A tryptophan lies among the loops of this site on peptide methionine sulfoxide reductase MsrB from Methylibium petroleiphilum, offering a broad aromatic face to an 88-residue minibinder.

Target: MSSTDDKPRKVQKTEAEWRAQLDPMQFEVTRHGATERAFTGKYADHWQEGVYHCVGCNAPLFDSGTKFDAGCGWPSYFQPLRGEIIDRVVDRSHGMVRVEVRCQDCGAHLGHVFPDGPEPTGERYCINSASLGFEPRK

Starting binder: SARRRARREFRRFERLFRKMERDGLSRRERRRMLRVLRRLFRYLLELFPDDQEVQSLMHALPSNDNAENVREHARQTRGNLRELVRRR

That tryptophan, Trp74, meets Met58 and His59 on the binder's third helix. Binder His59 also reaches target His112, Phe114, Arg124 and Cys126, while the following loop runs past target Asp116. All structures and outcomes here are computed predictions, untested by experiment. Each mutant is built on the best design so far, called the parent.

## Mutant 1: P62K

Once P62K is made, the predicted interaction with the target is severely undermined. Binder Pro62 sits in the loop against target Asp116; with lysine there, the binder cannot be placed reliably. Proline restricts the backbone, so its loss may unsettle the loop. The parent stays.

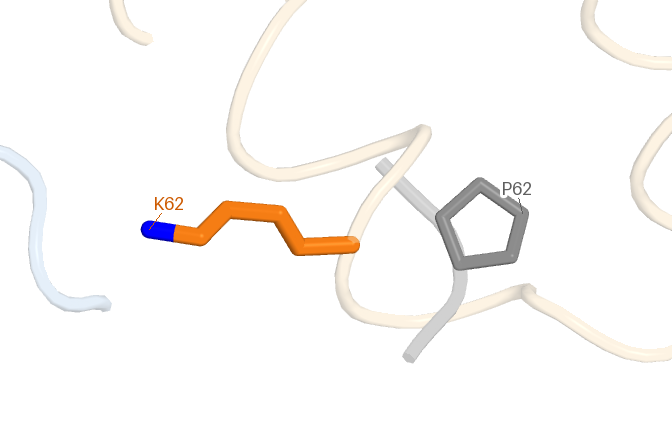
P62K, with the old binder overlaid on the new pose, the old side chain gray and the new orange; target residues, blue in other close-ups, are too distant to draw. These views use one predicted model apiece and draw its polar contacts as dashes; some don't hold up in repeat predictions, and the text doesn't count them.

## Mutant 2: R42Y

Carrying R42Y, the binder is expected to attach about as firmly as before. On helix 2, arginine and tyrosine both rest against target Phe39, suggesting that either supplies enough surface. The edit is dropped.

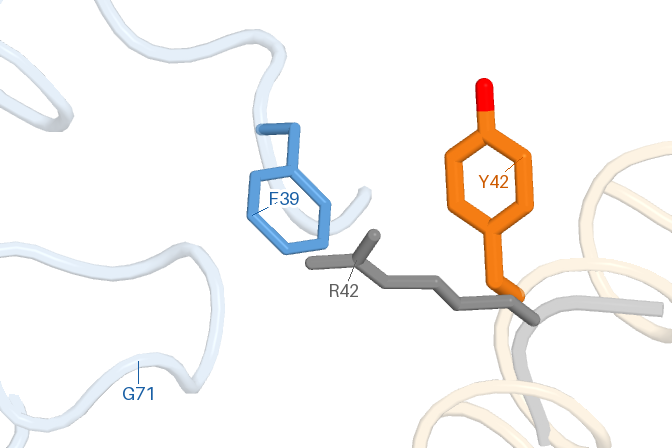
R42Y with target Phe39 and Gly71.

## Mutant 3: N64R

Against the parent, N64R is predicted to make a poorer binder. Loop residue Asn64 touches target Asp116 and hydrogen-bonds to its backbone. Arginine might seem a natural partner for that acid, but it lies against target Pro118 instead, and binder Ser63 loses a hydrogen bond to Asp116. The longer side chain may disturb the loop's fit, and it is not kept.

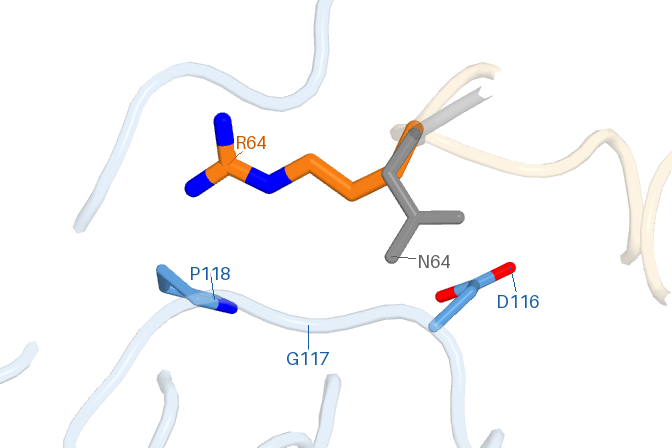
N64R with target Asp116, Gly117 and Pro118.

## Mutant 4: L45Y

With L45Y in place, the modelled interaction is greatly strengthened. Leu45, on binder helix 2, has no lasting target contact. Tyrosine reaches target Arg37 and hydrogen-bonds to the backbone of Ala38, while binder Gln52 and Gln55 gain contacts along the same target loop. A ring tipped with a hydroxyl probably suits this stretch by supplying both packing and a polar anchor. This becomes the parent.

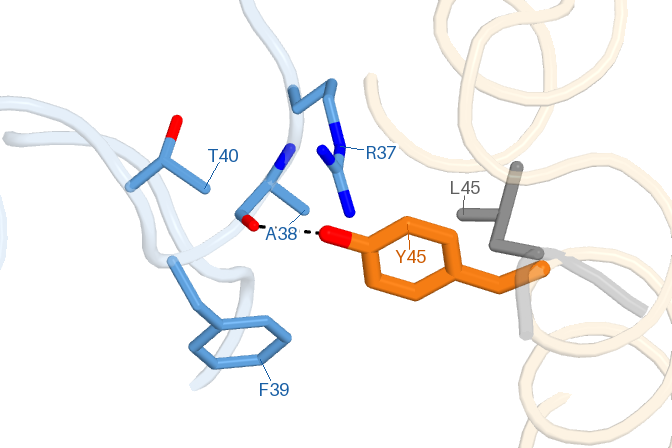
L45Y with target Arg37, Ala38, Phe39 and Thr40.

## Mutant 5: Q55L

Carrying Q55L, the binder is predicted to hold slightly more firmly. Leucine on helix 3 keeps glutamine's packing against target Thr35 and Arg37 but gives up a hydrogen bond to the Ala38 backbone. A nonpolar side chain may better suit the carbon-rich parts of those neighbours. The edit is carried forward.

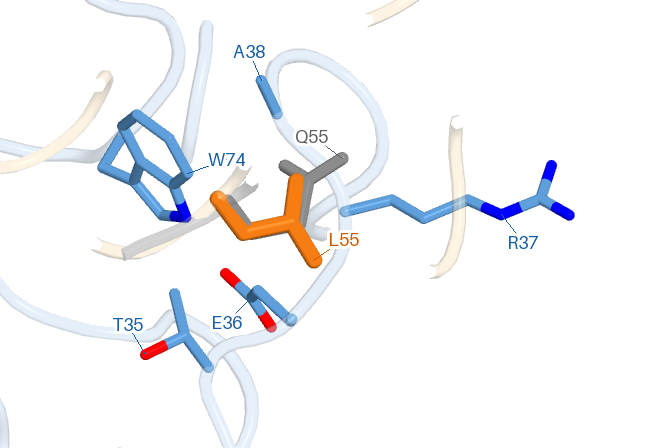
Q55L with target Thr35, Arg37, Ala38 and Trp74.

## Mutant 6: E53N

E53N is predicted to leave binding essentially unchanged. Glu53 on binder helix 3 only grazes target His94, whereas asparagine hydrogen-bonds to it. A new hydrogen bond need not pay, perhaps because both partners must give up water to form it. The parent is retained.

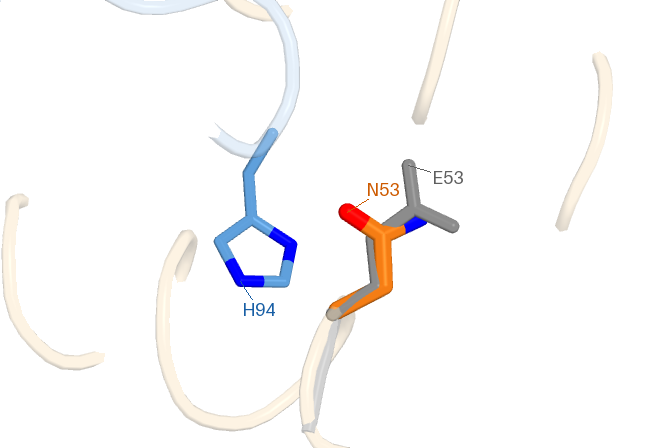
E53N with target His94.

## Mutant 7: N64D

Once N64D is made, the computed interaction is roughly preserved. Aspartate still touches target Asp116, but loses the backbone hydrogen bond and brings two negative charges together. That bond therefore seems dispensable, and arginine's earlier cost more likely reflects its bulk or the other contacts it displaced. The parent keeps Asn64.

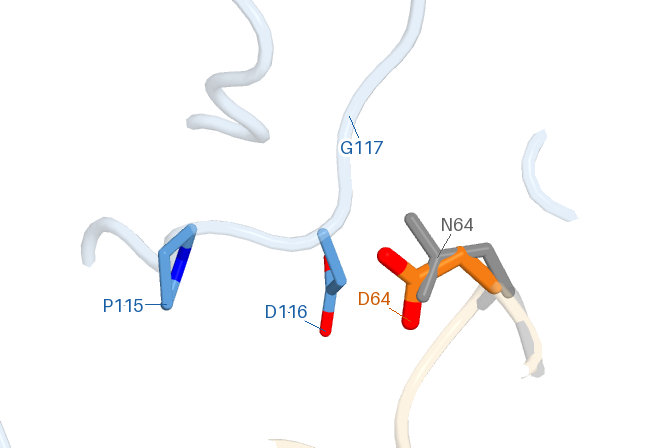
N64D with target Pro115, Asp116 and Gly117.

## Mutant 8: N69M

With N69M, the binder is expected to attach less firmly. Asn69 on helix 4 hydrogen-bonds to the backbone of target Pro115; methionine merely rests against Pro115 and Asp116. Binder Ser63 and Asn64 also lose contacts, suggesting that a small polar group helps seat this region. The edit is discarded.

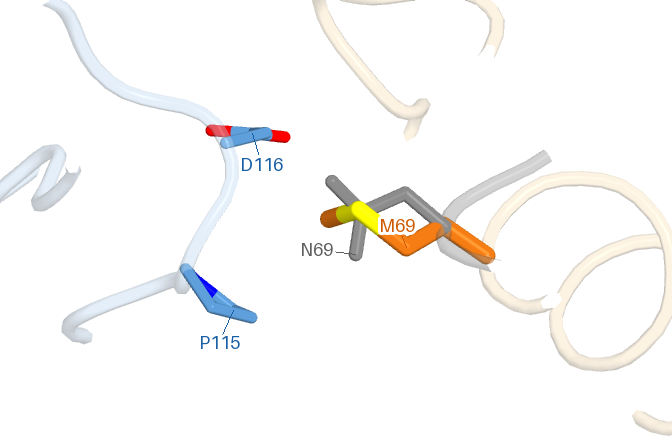
N69M with target Pro115 and Asp116.

## Mutant 9: R7E/F48W/N64D

Against the parent, R7E/F48W/N64D is predicted to give a slightly better binder. Binder positions 7, on helix 1, and 48, in a loop, make no persistent target contact before or after. Asp64 again loses asparagine's hydrogen bond and sits beside target Asp116, while binder Glu53 gains packing and a hydrogen bond with target His94. N64D alone was neutral, and the contacts do not reveal which edit helps. All three pass into the parent.

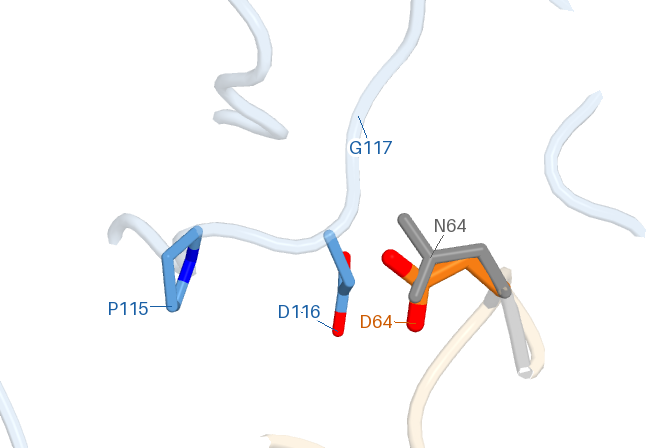
N64D in the combined mutant, with target Pro115, Asp116 and Gly117.

## Mutant 10: L57I

After L57I, the modelled interaction stays much as it was. Leu57 on binder helix 3 lies against target Met96, which isoleucine only brushes. This hydrophobic contact apparently tolerates some loosening. Leucine stays.

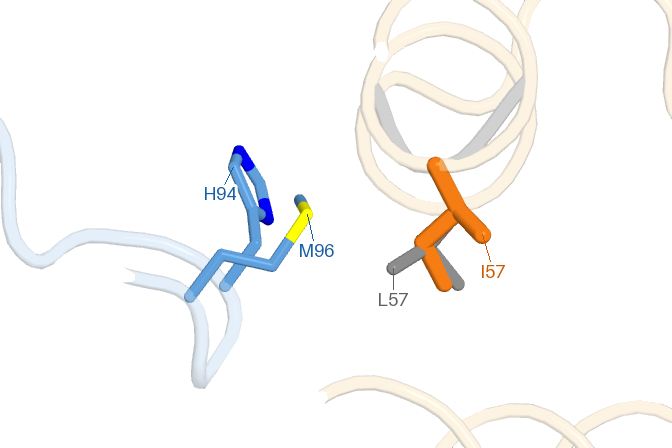
L57I with target His94 and Met96.

## Mutant 11: S56N/T77V/N80K

Carrying S56N/T77V/N80K, the binder is predicted to attach with similar firmness. On helix 3, Asn56 keeps serine's hydrogen bond to target His94 and adds others to Thr35 and Arg98. On helix 4, Val77 largely loses threonine's contact with target Met96, and Lys80 trades asparagine's bond to the His94 backbone for packing. Gains and losses may cancel, and the parent stands.

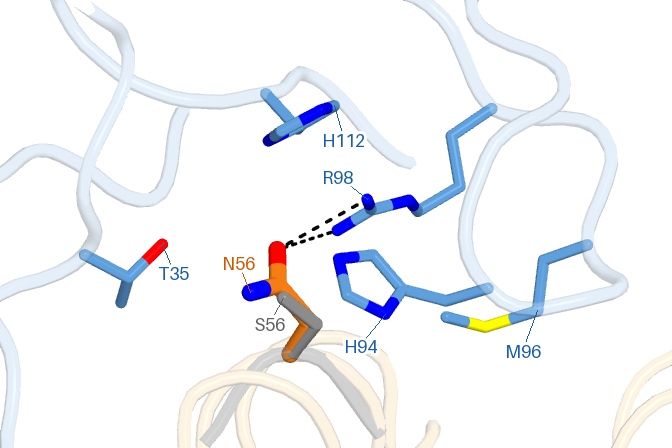
S56N with target Thr35, His94, Met96, Arg98 and His112.

## Mutant 12: P49W/D50W/H59N

P49W/D50W/H59N is predicted to yield a far poorer binder. In the parent, loop residue Pro49 touches target Arg37, Asp50 forms a salt bridge with it, and His59 nestles among target Trp74, His112, Phe114 and Cys126. The mutant has no dependable bound arrangement. Lost charge pairing, added bulk or removal of the histidine ring could each be responsible. None of the edits is kept.

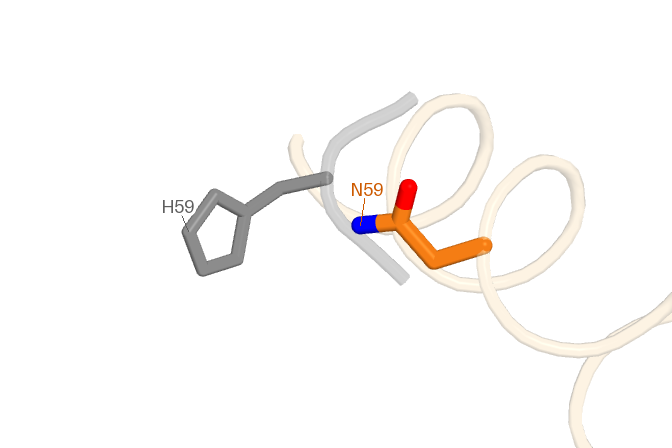
H59N, with the old binder overlaid on the new pose and no target residue near enough to draw.

## Mutant 13: Q52L/P62R/T77S

Once Q52L/P62R/T77S is made, the predicted interaction is sharply weakened. In the parent, Gln52 on helix 3 touches target Ala34 and bonds to the Thr35 backbone, Pro62 skims target Asp116 and Arg124, and Thr77 meets target Met96. The mutant's placement is too uncertain to assign contacts. The earlier P62K result makes proline loss a suspect, though the other edits may contribute. The parent remains.

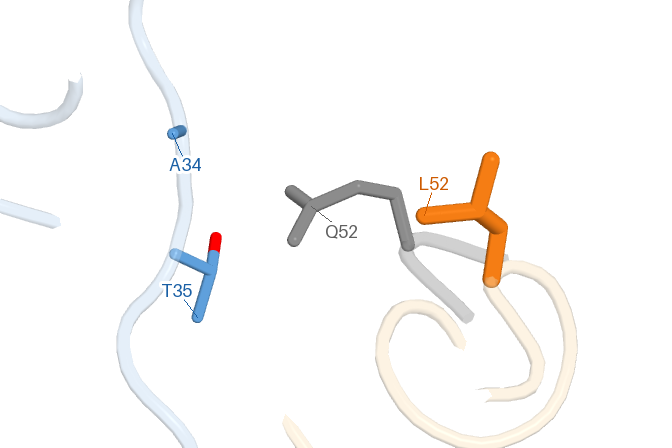
Q52L with target Ala34 and Thr35.

## Mutant 14: M58V

Carrying M58V, the binder is expected to hold less firmly. Met58 on helix 3 spans target Ala38 and Trp74, but valine reaches only Trp74, and binder Tyr45 and Pro49 lose their packing against target Arg37. The short, branched side chain probably cannot fill the same space. Methionine stays.

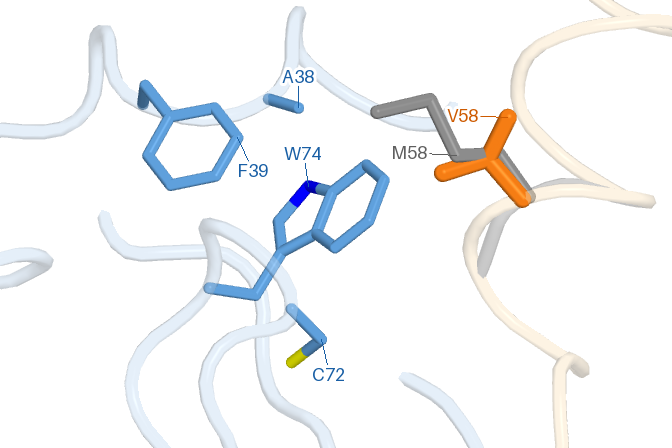
M58V with target Ala38, Phe39, Cys72 and Trp74.

## What the predictions favor

The best design is mutant 9, which carries R7E/L45Y/F48W/Q55L/N64D and is predicted to bind far better than the start.

Final binder: SARRRAEREFRRFERLFRKMERDGLSRRERRRMLRVLRRLFRYLYELWPDDQEVLSLMHALPSDDNAENVREHARQTRGNLRELVRRR

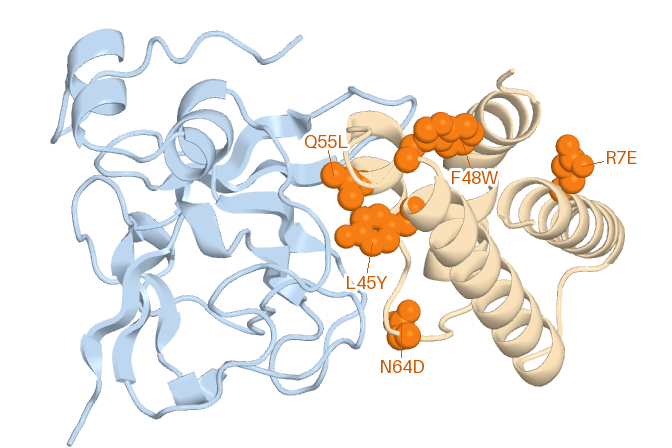
The final complex, with the target pale blue, the binder pale orange and side chains that differ from the start as orange spheres.

The predictions favor a binder that engages the target loop from Ala34 to Ala38: above all with tyrosine at binder position 45, supported by nonpolar leucine at 55 and long, flexible methionine at 58. Binder His59 among the target's aromatic rings and Asp50 opposite target Arg37 look worth preserving, although neither was changed alone.

Near target Pro115 and Asp116, the models prefer proline at binder position 62, a short polar side chain at 64 and hydrogen-bonding asparagine at 69. They disfavor long, positive side chains at 62 or 64 despite the nearby acid, as well as methionine at 69 and valine at 58. Around target His94 and Met96, several substitutions are tolerated, but extra hydrogen bonds there do not reliably improve predicted binding.